# A nanobody against a HopJ type III effector, mutation by mutation

The target was a bacterial HopJ type III effector protein. The site on it was a mostly helical surface with an adjoining loop, where acidic side chains lay beside hydrophobic ones.

Target sequence: MQALKDGKADFEDTMAVISENYSFTPCSFRNGSGDLMVSNAVGQNEGSLKIFSFAHLNRLDKELTLQCFGRFYQDVLDTPDAKNHKNIRSFMISGWDGIKFSSRALQLK

Starting nanobody: EVQLVESGGGLVQTGDSLRLSCAASGSTSGILSTAWFRQAPGKQRELVARVTIYGSIKYADFAKVRFTISRDTAKQTVYLQMSSLRPEDTAVYYCAVVYRGQYYWGQGTQVTVSS

Backbone model:
Amino acid sequence: MQALKDGKADFEDTMAVISENYSFTPCSFRNGSGDLMVSNAVGQNEGSLKIFSFAHLNRLDKELTLQCFGRFYQDVLDTPDAKNHKNIRSFMISGWDGIKFSSRALQLK
Amino acid sequence: EVQLVESGGGLVQTGDSLRLSCAASGSTSGILSTAWFRQAPGKQRELVARVTIYGSIKYADFAKVRFTISRDTAKQTVYLQMSSLRPEDTAVYYCAVVYRGQYYWGQGTQVTVSS
Repeated sequence: MQALKDGKADFEDTMAVISENYSFTPCSFRNGSGDLMVSNAVGQNEGSLKIFSFAHLNRLDKELTLQCFGRFYQDVLDTPDAKNHKNIRSFMISGWDGIKFSSRALQLK
Repeated sequence: EVQLVESGGGLVQTGDSLRLSCAASGSTSGILSTAWFRQAPGKQRELVARVTIYGSIKYADFAKVRFTISRDTAKQTVYLQMSSLRPEDTAVYYCAVVYRGQYYWGQGTQVTVSS
């Protein structure tokens, strides 16, 4: 989306693009490795699942994927020592190499 | 690769002013934002101020009256002007930039404010 490219999108804009264009089937996914790995069970962290799935299908790089989180990415940047938003923090470190989906969460309508 | 050098810290008295500088070198195209953080002993790093490449600025509540962040694009330098300093401002001040989804940090510069 042009707004994502221009850095003007927020999280809800990303969610709207996803819901308008894809059907969603929850699945589990892993993010990161070692001590930083986040295991996301089916039904957990569905916003992150949607964003990572959308970005994977559209071949977004690490930075553009992070920008899809909007203000939550900015919150992470402003609080480097905090423990919240673990999927964002883990992805900043491991990038795409640490992402593994159990199945396909998004299908084009 | 991005390298950051902070300078301008030191020992000052309550009420004094200081200007901190953060000079960036190396591959500086692609830096999206520059921030100042501070860390007092035994505490986590806390945001002081940040500025984006588009000029958007955020200050922490404790900073918004007394501190000013500014950017000199020609010198690849970001400044933190601190005025009316108080003992609780004593900390190591760190410059950080966001580049390719990752923070890069300077070594820090000590600011000590005596009563």

Numbering runs sequentially along each chain and follows no antibody scheme. Every structure here was computed, and every change in binding was a prediction rather than a measurement.

At the outset, the nanobody used both its framework and its complementarity-determining regions (CDRs). Framework residues Phe37, Leu47 and Trp105 covered the target's Asp78 and Pro80, while Gln44 and Arg45 engaged target Asp81. CDR2 also reached Asp78, CDR3 met target Glu63 and Leu77, and CDR1 rested against Glu63. Each variant was made from, and compared with, the best design so far, which we will call the incumbent.

## 1. p.Arg50Leu

We begin in CDR2, where Arg50 formed a salt bridge with target Asp78 and lay against target Gln74. The mutation put leucine there.

Predicted affinity was far lower, and the nanobody could not be placed reliably. Leucine is shorter and uncharged, so losing the salt bridge was the likely cause.

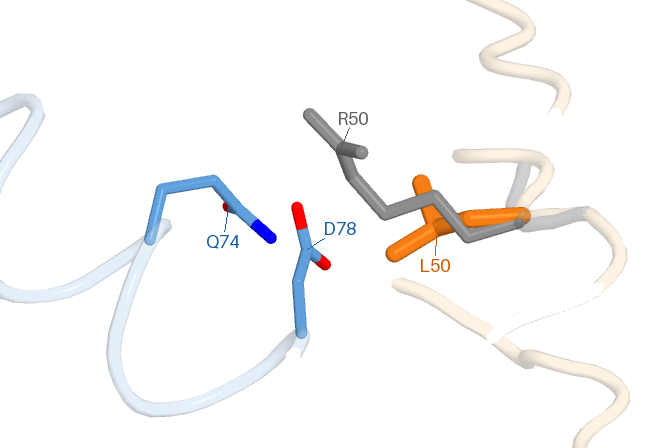
The p.Arg50Leu variant is laid onto the earlier pose, with the old side chain gray, the new one orange, and target Gln74 and Asp78 blue. Dashes in these pictures mark polar contacts in a single prediction; some don't hold up in repeat predictions, and the text doesn't count them.

## 2. p.Gly101Tyr

In CDR3, Gly101 made a backbone hydrogen bond to target Glu63. This variant gave it a tyrosine side chain.

It came out far behind in the prediction, with no trustworthy pose. Glycine needs little room and permits unusual backbone angles, and the loop may have depended on either property.

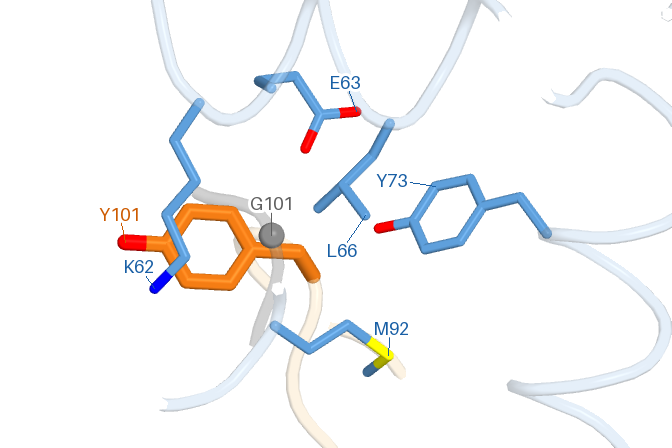
Here p.Gly101Tyr is shown with target Lys62, Glu63, Leu66, Tyr73 and Met92.

## 3. p.Arg50Glu

Glutamate reversed the charge of the binder's Arg50, the partner of target Asp78 and Gln74.

The variant underperformed in silico. The nanobody adopted a different pose, in which Glu50 had no consistent target contact. An acid cannot replace arginine in a salt bridge to aspartate, which probably undermined the original arrangement.

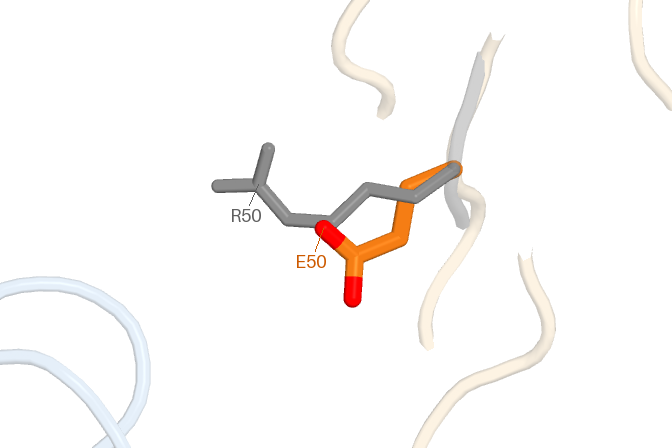
For p.Arg50Glu, the old binder is laid onto the new pose, with no target residue near enough to draw.

## 4. p.Tyr103Ala

Tyr103 in CDR3 rested on target Leu77 and hydrogen-bonded to its backbone. Alanine cut the side chain back to a methyl group.

Predicted affinity was much lower, and no dependable pose emerged. Tyrosine's packing and hydrogen bond were removed together, so either or both may have mattered.

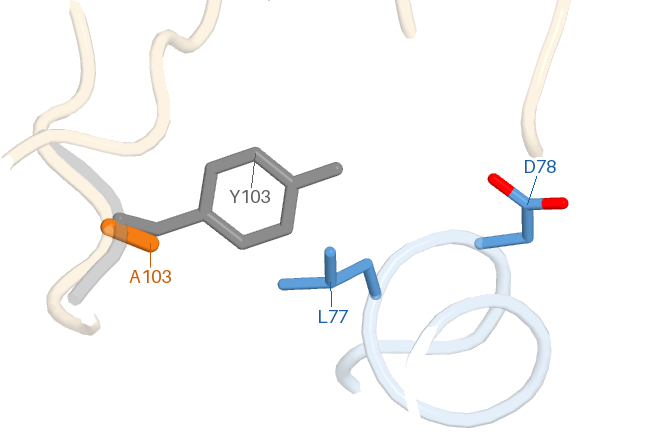
The p.Tyr103Ala variant is overlaid on the earlier pose beside target Leu77 and Asp78.

## 5. p.Gln102Asp

Next door in CDR3, Gln102 only grazed target Lys62 and Met92. It became aspartate.

This variant outperformed the starting design in silico and became the incumbent. Asp102 formed a salt bridge with Lys62, although the binder's Arg50 no longer lay against target Gln74. Turning a marginal contact into a charge pair plausibly explained the gain.

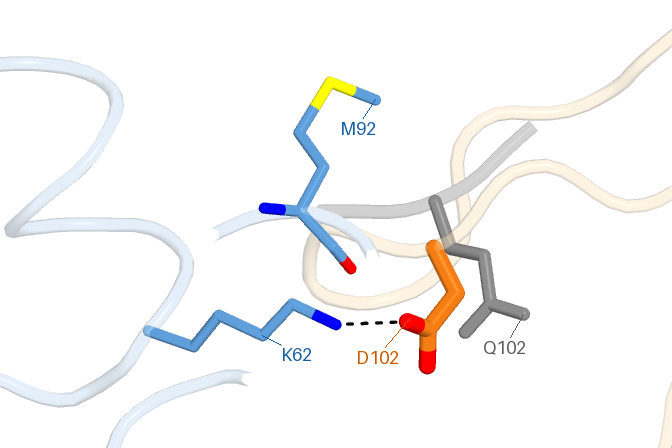
Target Lys62 and Met92 are drawn beside p.Gln102Asp.

## 6. p.Ser33Leu

Ser33 in CDR1 had no lasting contact with the target. Leucine made this position larger and hydrophobic.

The prediction put the variant far behind the incumbent. Leu33 merely brushed target Gln74 and Leu77, which hardly explained so large a loss. The extra bulk might have disturbed the nanobody's own loops.

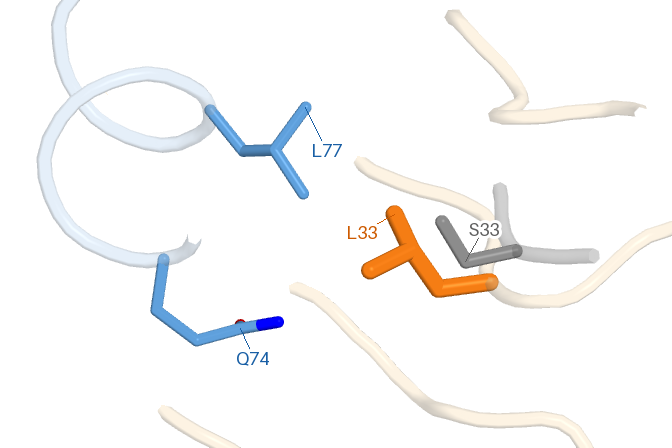
This view shows p.Ser33Leu with target Gln74 and Leu77.

## 7. p.Tyr99Arg

Tyr99 in CDR3 likewise lacked a consistent target contact. It was exchanged for arginine.

Predicted affinity was higher, and Arg99 was carried forward alongside Asp102. The arginine found no steady partner either, so direct contacts did not explain the result. An effect on loop shape or longer-range electrostatics was possible.

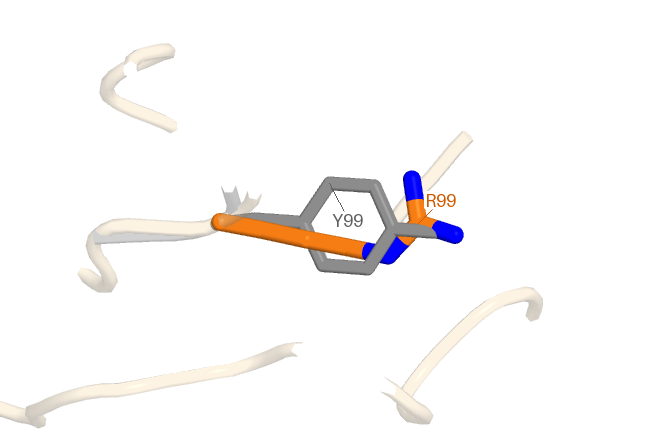
For p.Tyr99Arg, the old binder is superimposed on the new pose, with no target residue within drawing distance.

## 8. p.Lys58Asn

Like Arg50, Lys58 in CDR2 formed a salt bridge with target Asp78. Asparagine removed its charge.

Predicted affinity was essentially unchanged, and the incumbent stayed. Asn58 made only glancing contact with Asp78. The lysine's bridge therefore seemed dispensable, perhaps because Arg50 already paired with that carboxylate.

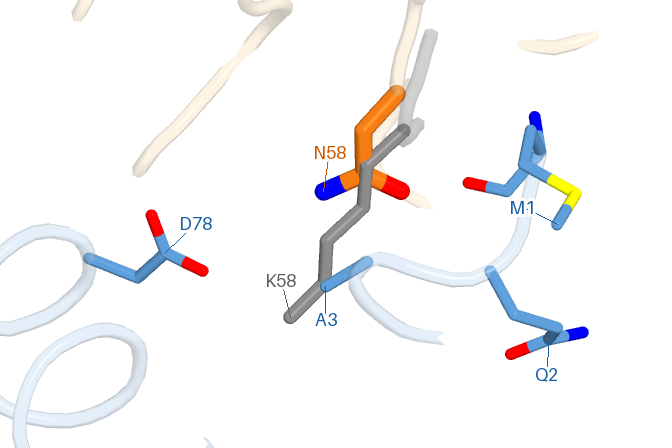
The mutation p.Lys58Asn appears with target Met1, Gln2, Ala3 and Asp78.

## 9. p.Gly101Ala

Here alanine added just a methyl group to the binder's Gly101, whose backbone bonded to target Glu63.

The variant came out behind in the prediction. Ala101 pressed against target Lys62 and Glu63, but the hydrogen bond was gone. Even a small side chain apparently altered how the backbone approached the helix.

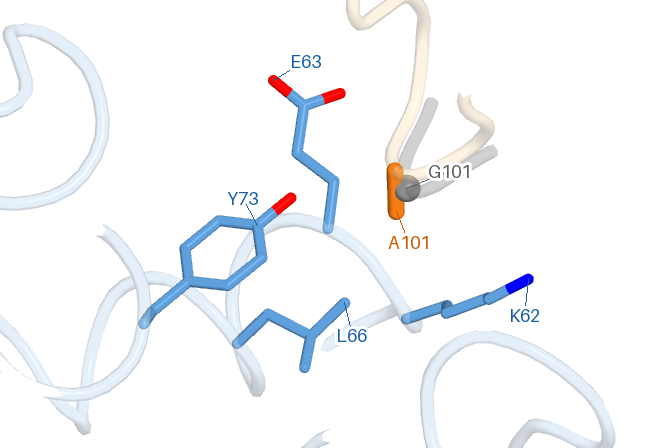
Target Lys62, Glu63, Leu66 and Tyr73 are shown around p.Gly101Ala.

## 10. p.Tyr54Asn

Tyr54 in CDR2 skimmed target Lys5 and Asp6, outside the main site. It was replaced by the smaller, neutral asparagine.

In silico, this variant underperformed. Asn54 held no steady contact, while the binder's Arg50 regained its packing against target Gln74 and lost a hydrogen bond that it had by then acquired to the backbone of target Leu77. That shift may have contributed.

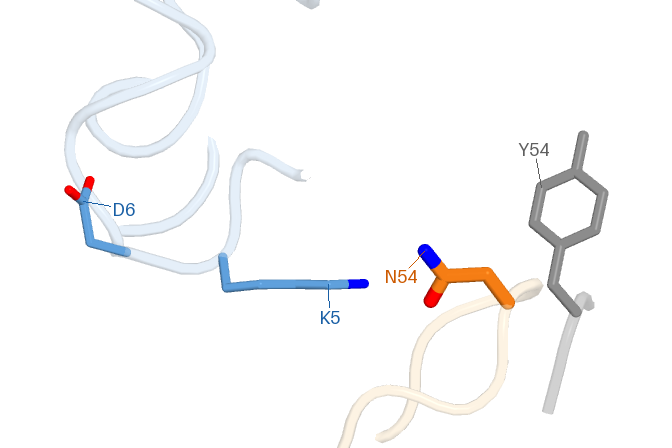
Here p.Tyr54Asn is drawn with target Lys5 and Asp6.

## 11. p.Leu32Tyr

Leu32 in CDR1 sat against target Glu63. Tyrosine introduced a ring and a hydroxyl group.

The prediction was about level, so leucine stayed. Tyr32 spread across target Glu63, Gln67, Tyr73, Gln74 and Leu77, and both it and binder Arg50 hydrogen-bonded to Gln74. However, binder Gln44 and Arg50 lost their bonds to the target backbone at Asp81 and Leu77, respectively. The gains and losses may have cancelled.

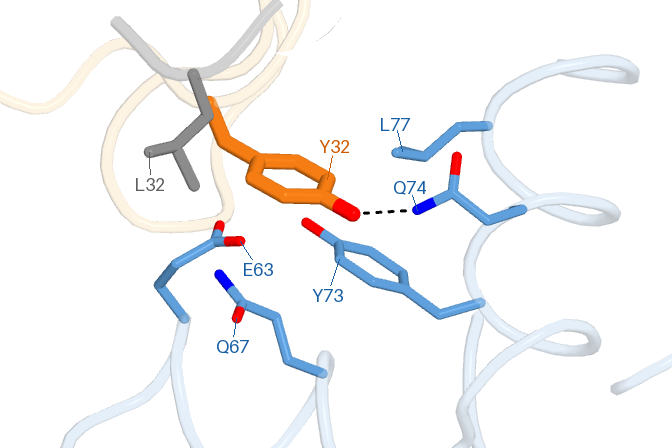
This view places p.Leu32Tyr among target Glu63, Gln67, Tyr73, Gln74 and Leu77.

## 12. p.Gly101Tyr

Tyrosine again replaced Gly101, now in a CDR3 carrying Arg99 and Asp102. The glycine still made its backbone bond to target Glu63.

Predicted affinity was again far lower, without a reliable pose. The altered neighbors had evidently not helped the loop accommodate a ring.

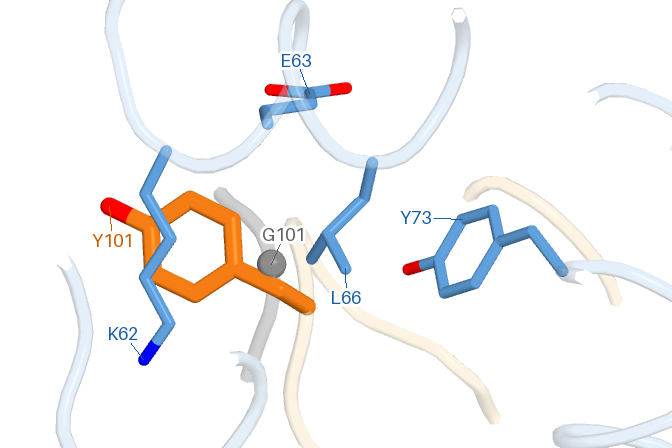
The mutation p.Gly101Tyr is seen with target Lys62, Glu63, Leu66 and Tyr73.

## 13. p.Arg50Phe

The incumbent's Arg50 combined a salt bridge to target Asp78 with a hydrogen bond to the backbone of target Leu77. Phenylalanine took its place.

The variant underperformed heavily in silico and could not be positioned with confidence. A phenyl ring can make neither polar interaction, suggesting that bulk alone was insufficient here.

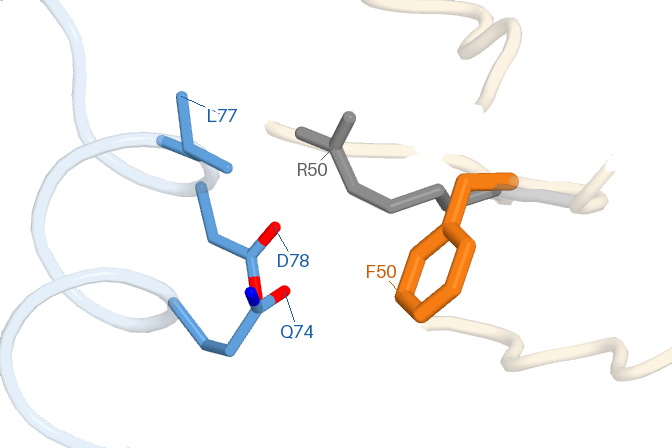
The p.Arg50Phe variant is laid onto the earlier pose with target Gln74, Leu77 and Asp78.

## 14. p.Tyr54Asp

We return to the binder's Tyr54, which lightly touched target Lys5 and Asp6. This time it became aspartate.

The variant came out ahead in the prediction and became the incumbent. Asp54 had no persistent target contact, leaving the gain without a direct explanation. Since the similarly sized asparagine had fallen behind, charge seemed more relevant than size, perhaps through a distant attraction to Lys5.

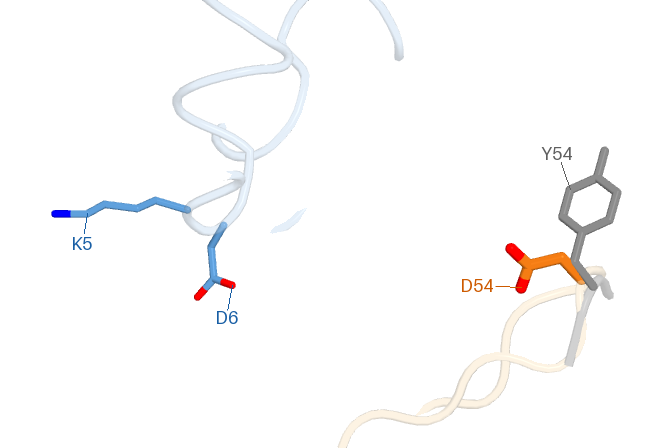
Target Lys5 and Asp6 accompany p.Tyr54Asp.

## 15. p.Arg50Gln

Glutamine, polar but neutral, replaced the binder's Arg50, which still held target Asp78 and the backbone of Leu77.

Predicted affinity was far lower, and no convincing pose was found. Glutamine can donate hydrogen bonds, so the position probably needed arginine's charge, its reach, or both.

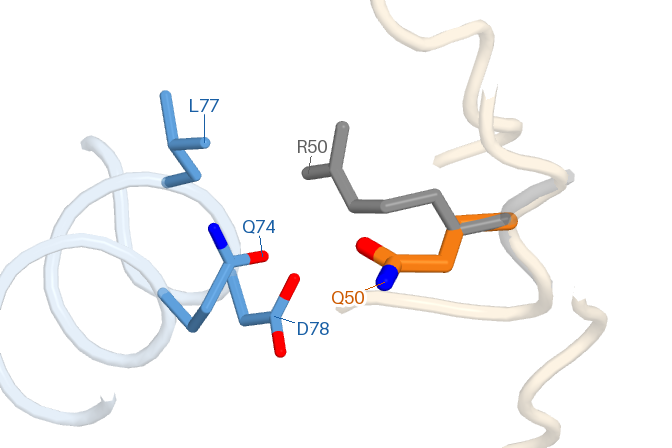
The p.Arg50Gln variant is overlaid on the earlier pose near target Gln74, Leu77 and Asp78.

## 16. p.Arg100Val

Arg100 in CDR3 made only faint contact with target Lys62 and Glu63. It became the short, branched valine.

This variant fell far behind in the prediction. Val100 grazed Glu63, binder Gly101 gained a backbone hydrogen bond to Lys62, and binder Arg50 lost its bond to the backbone of target Leu77. Valine may have reshaped the loop, or the arginine's charge may have helped near Glu63.

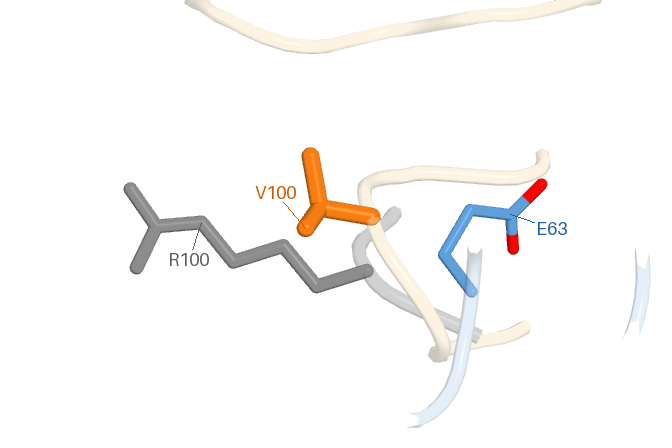
Here p.Arg100Val is shown beside target Glu63.

## 17. p.Leu32Gln

By now, Leu32 in CDR1 only brushed target Glu63 and Gln67. Glutamine made the position polar.

Predicted affinity was lower. Gln32 lay against Glu63 and hydrogen-bonded to it, so the contacts did not account for the loss. Possibly the new bond failed to repay the cost of stripping water from polar groups.

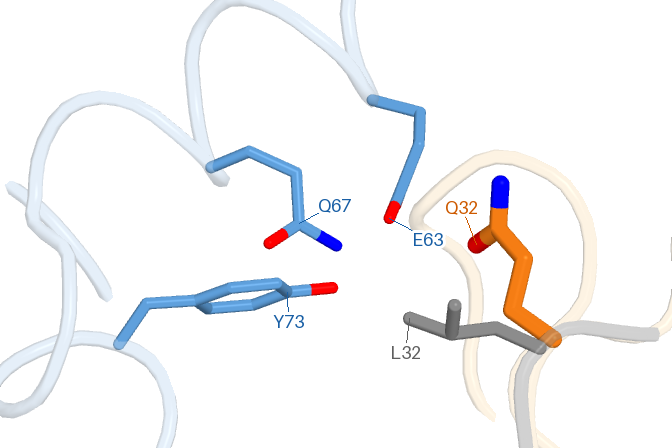
Target Glu63, Gln67 and Tyr73 are drawn with p.Leu32Gln.

## 18. p.Gly101Phe

Phenylalanine replaced the binder's Gly101, whose backbone remained bonded to target Glu63.

The variant underperformed by a wide margin in silico. Phe101 leaned on target Lys62 and made its backbone bond there instead, while binder Arg100 gained a salt bridge to target Asp61 and packing against Glu63. Meanwhile, binder Asp102 lost its bridge to Lys62, and Tyr103 its bond to the backbone of target Leu77. The ring seemed to force a costly rearrangement of CDR3.

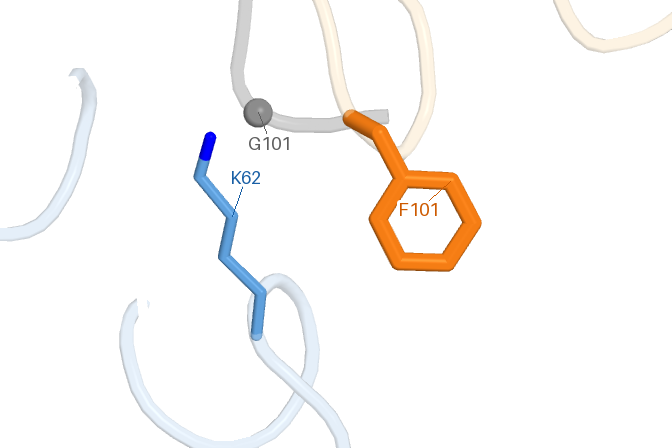
For p.Gly101Phe, the old binder is laid onto the new pose beside target Lys62.

## The resulting design and what this target wants

The best design overall carried p.Tyr54Asp/p.Tyr99Arg/p.Gln102Asp. It came out far ahead of the starting nanobody in the prediction, with a confidently modelled interface.

Final sequence: EVQLVESGGGLVQTGDSLRLSCAASGSTSGILSTAWFRQAPGKQRELVARVTIDGSIKYADFAKVRFTISRDTAKQTVYLQMSSLRPEDTAVYYCAVVRRGDYYWGQGTQVTVSS

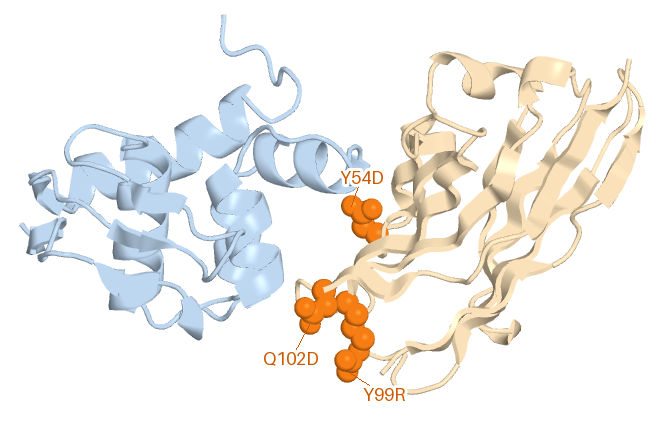
The whole final complex shows the target in pale blue, the binder in pale orange, and the side chains of p.Tyr54Asp/p.Tyr99Arg/p.Gln102Asp as orange spheres.

So what did the predictions favor? At target Leu77 and Asp78, they favored arginine at binder position 50, for its salt bridge and its bond to the target backbone, and tyrosine at 103, for packing and hydrogen bonding. Facing target Lys62 and Glu63, they favored glycine at binder position 101 and an acidic side chain at 102.

The binder's hydrophobic Phe37, Leu47, Val98 and Trp105 covered target Leu77, Asp78 and Pro80, while its Gln44 and Arg45 held target Asp81. These positions were never mutated, so their importance was inferred from the structure alone. With little or no direct contact, the predictions also preferred aspartate at binder position 54 and arginine at 99 and 100, for less certain reasons.

They argued against replacing Arg50, truncating Tyr103, adding a side chain at 101, or placing leucine at 33 or valine at 100. Asparagine at 54 and glutamine at 32 carried smaller penalties. Extra contact alone was a poor guide: tyrosine at 32 touched more of the target and asparagine at 58 touched less, yet neither appreciably changed predicted affinity.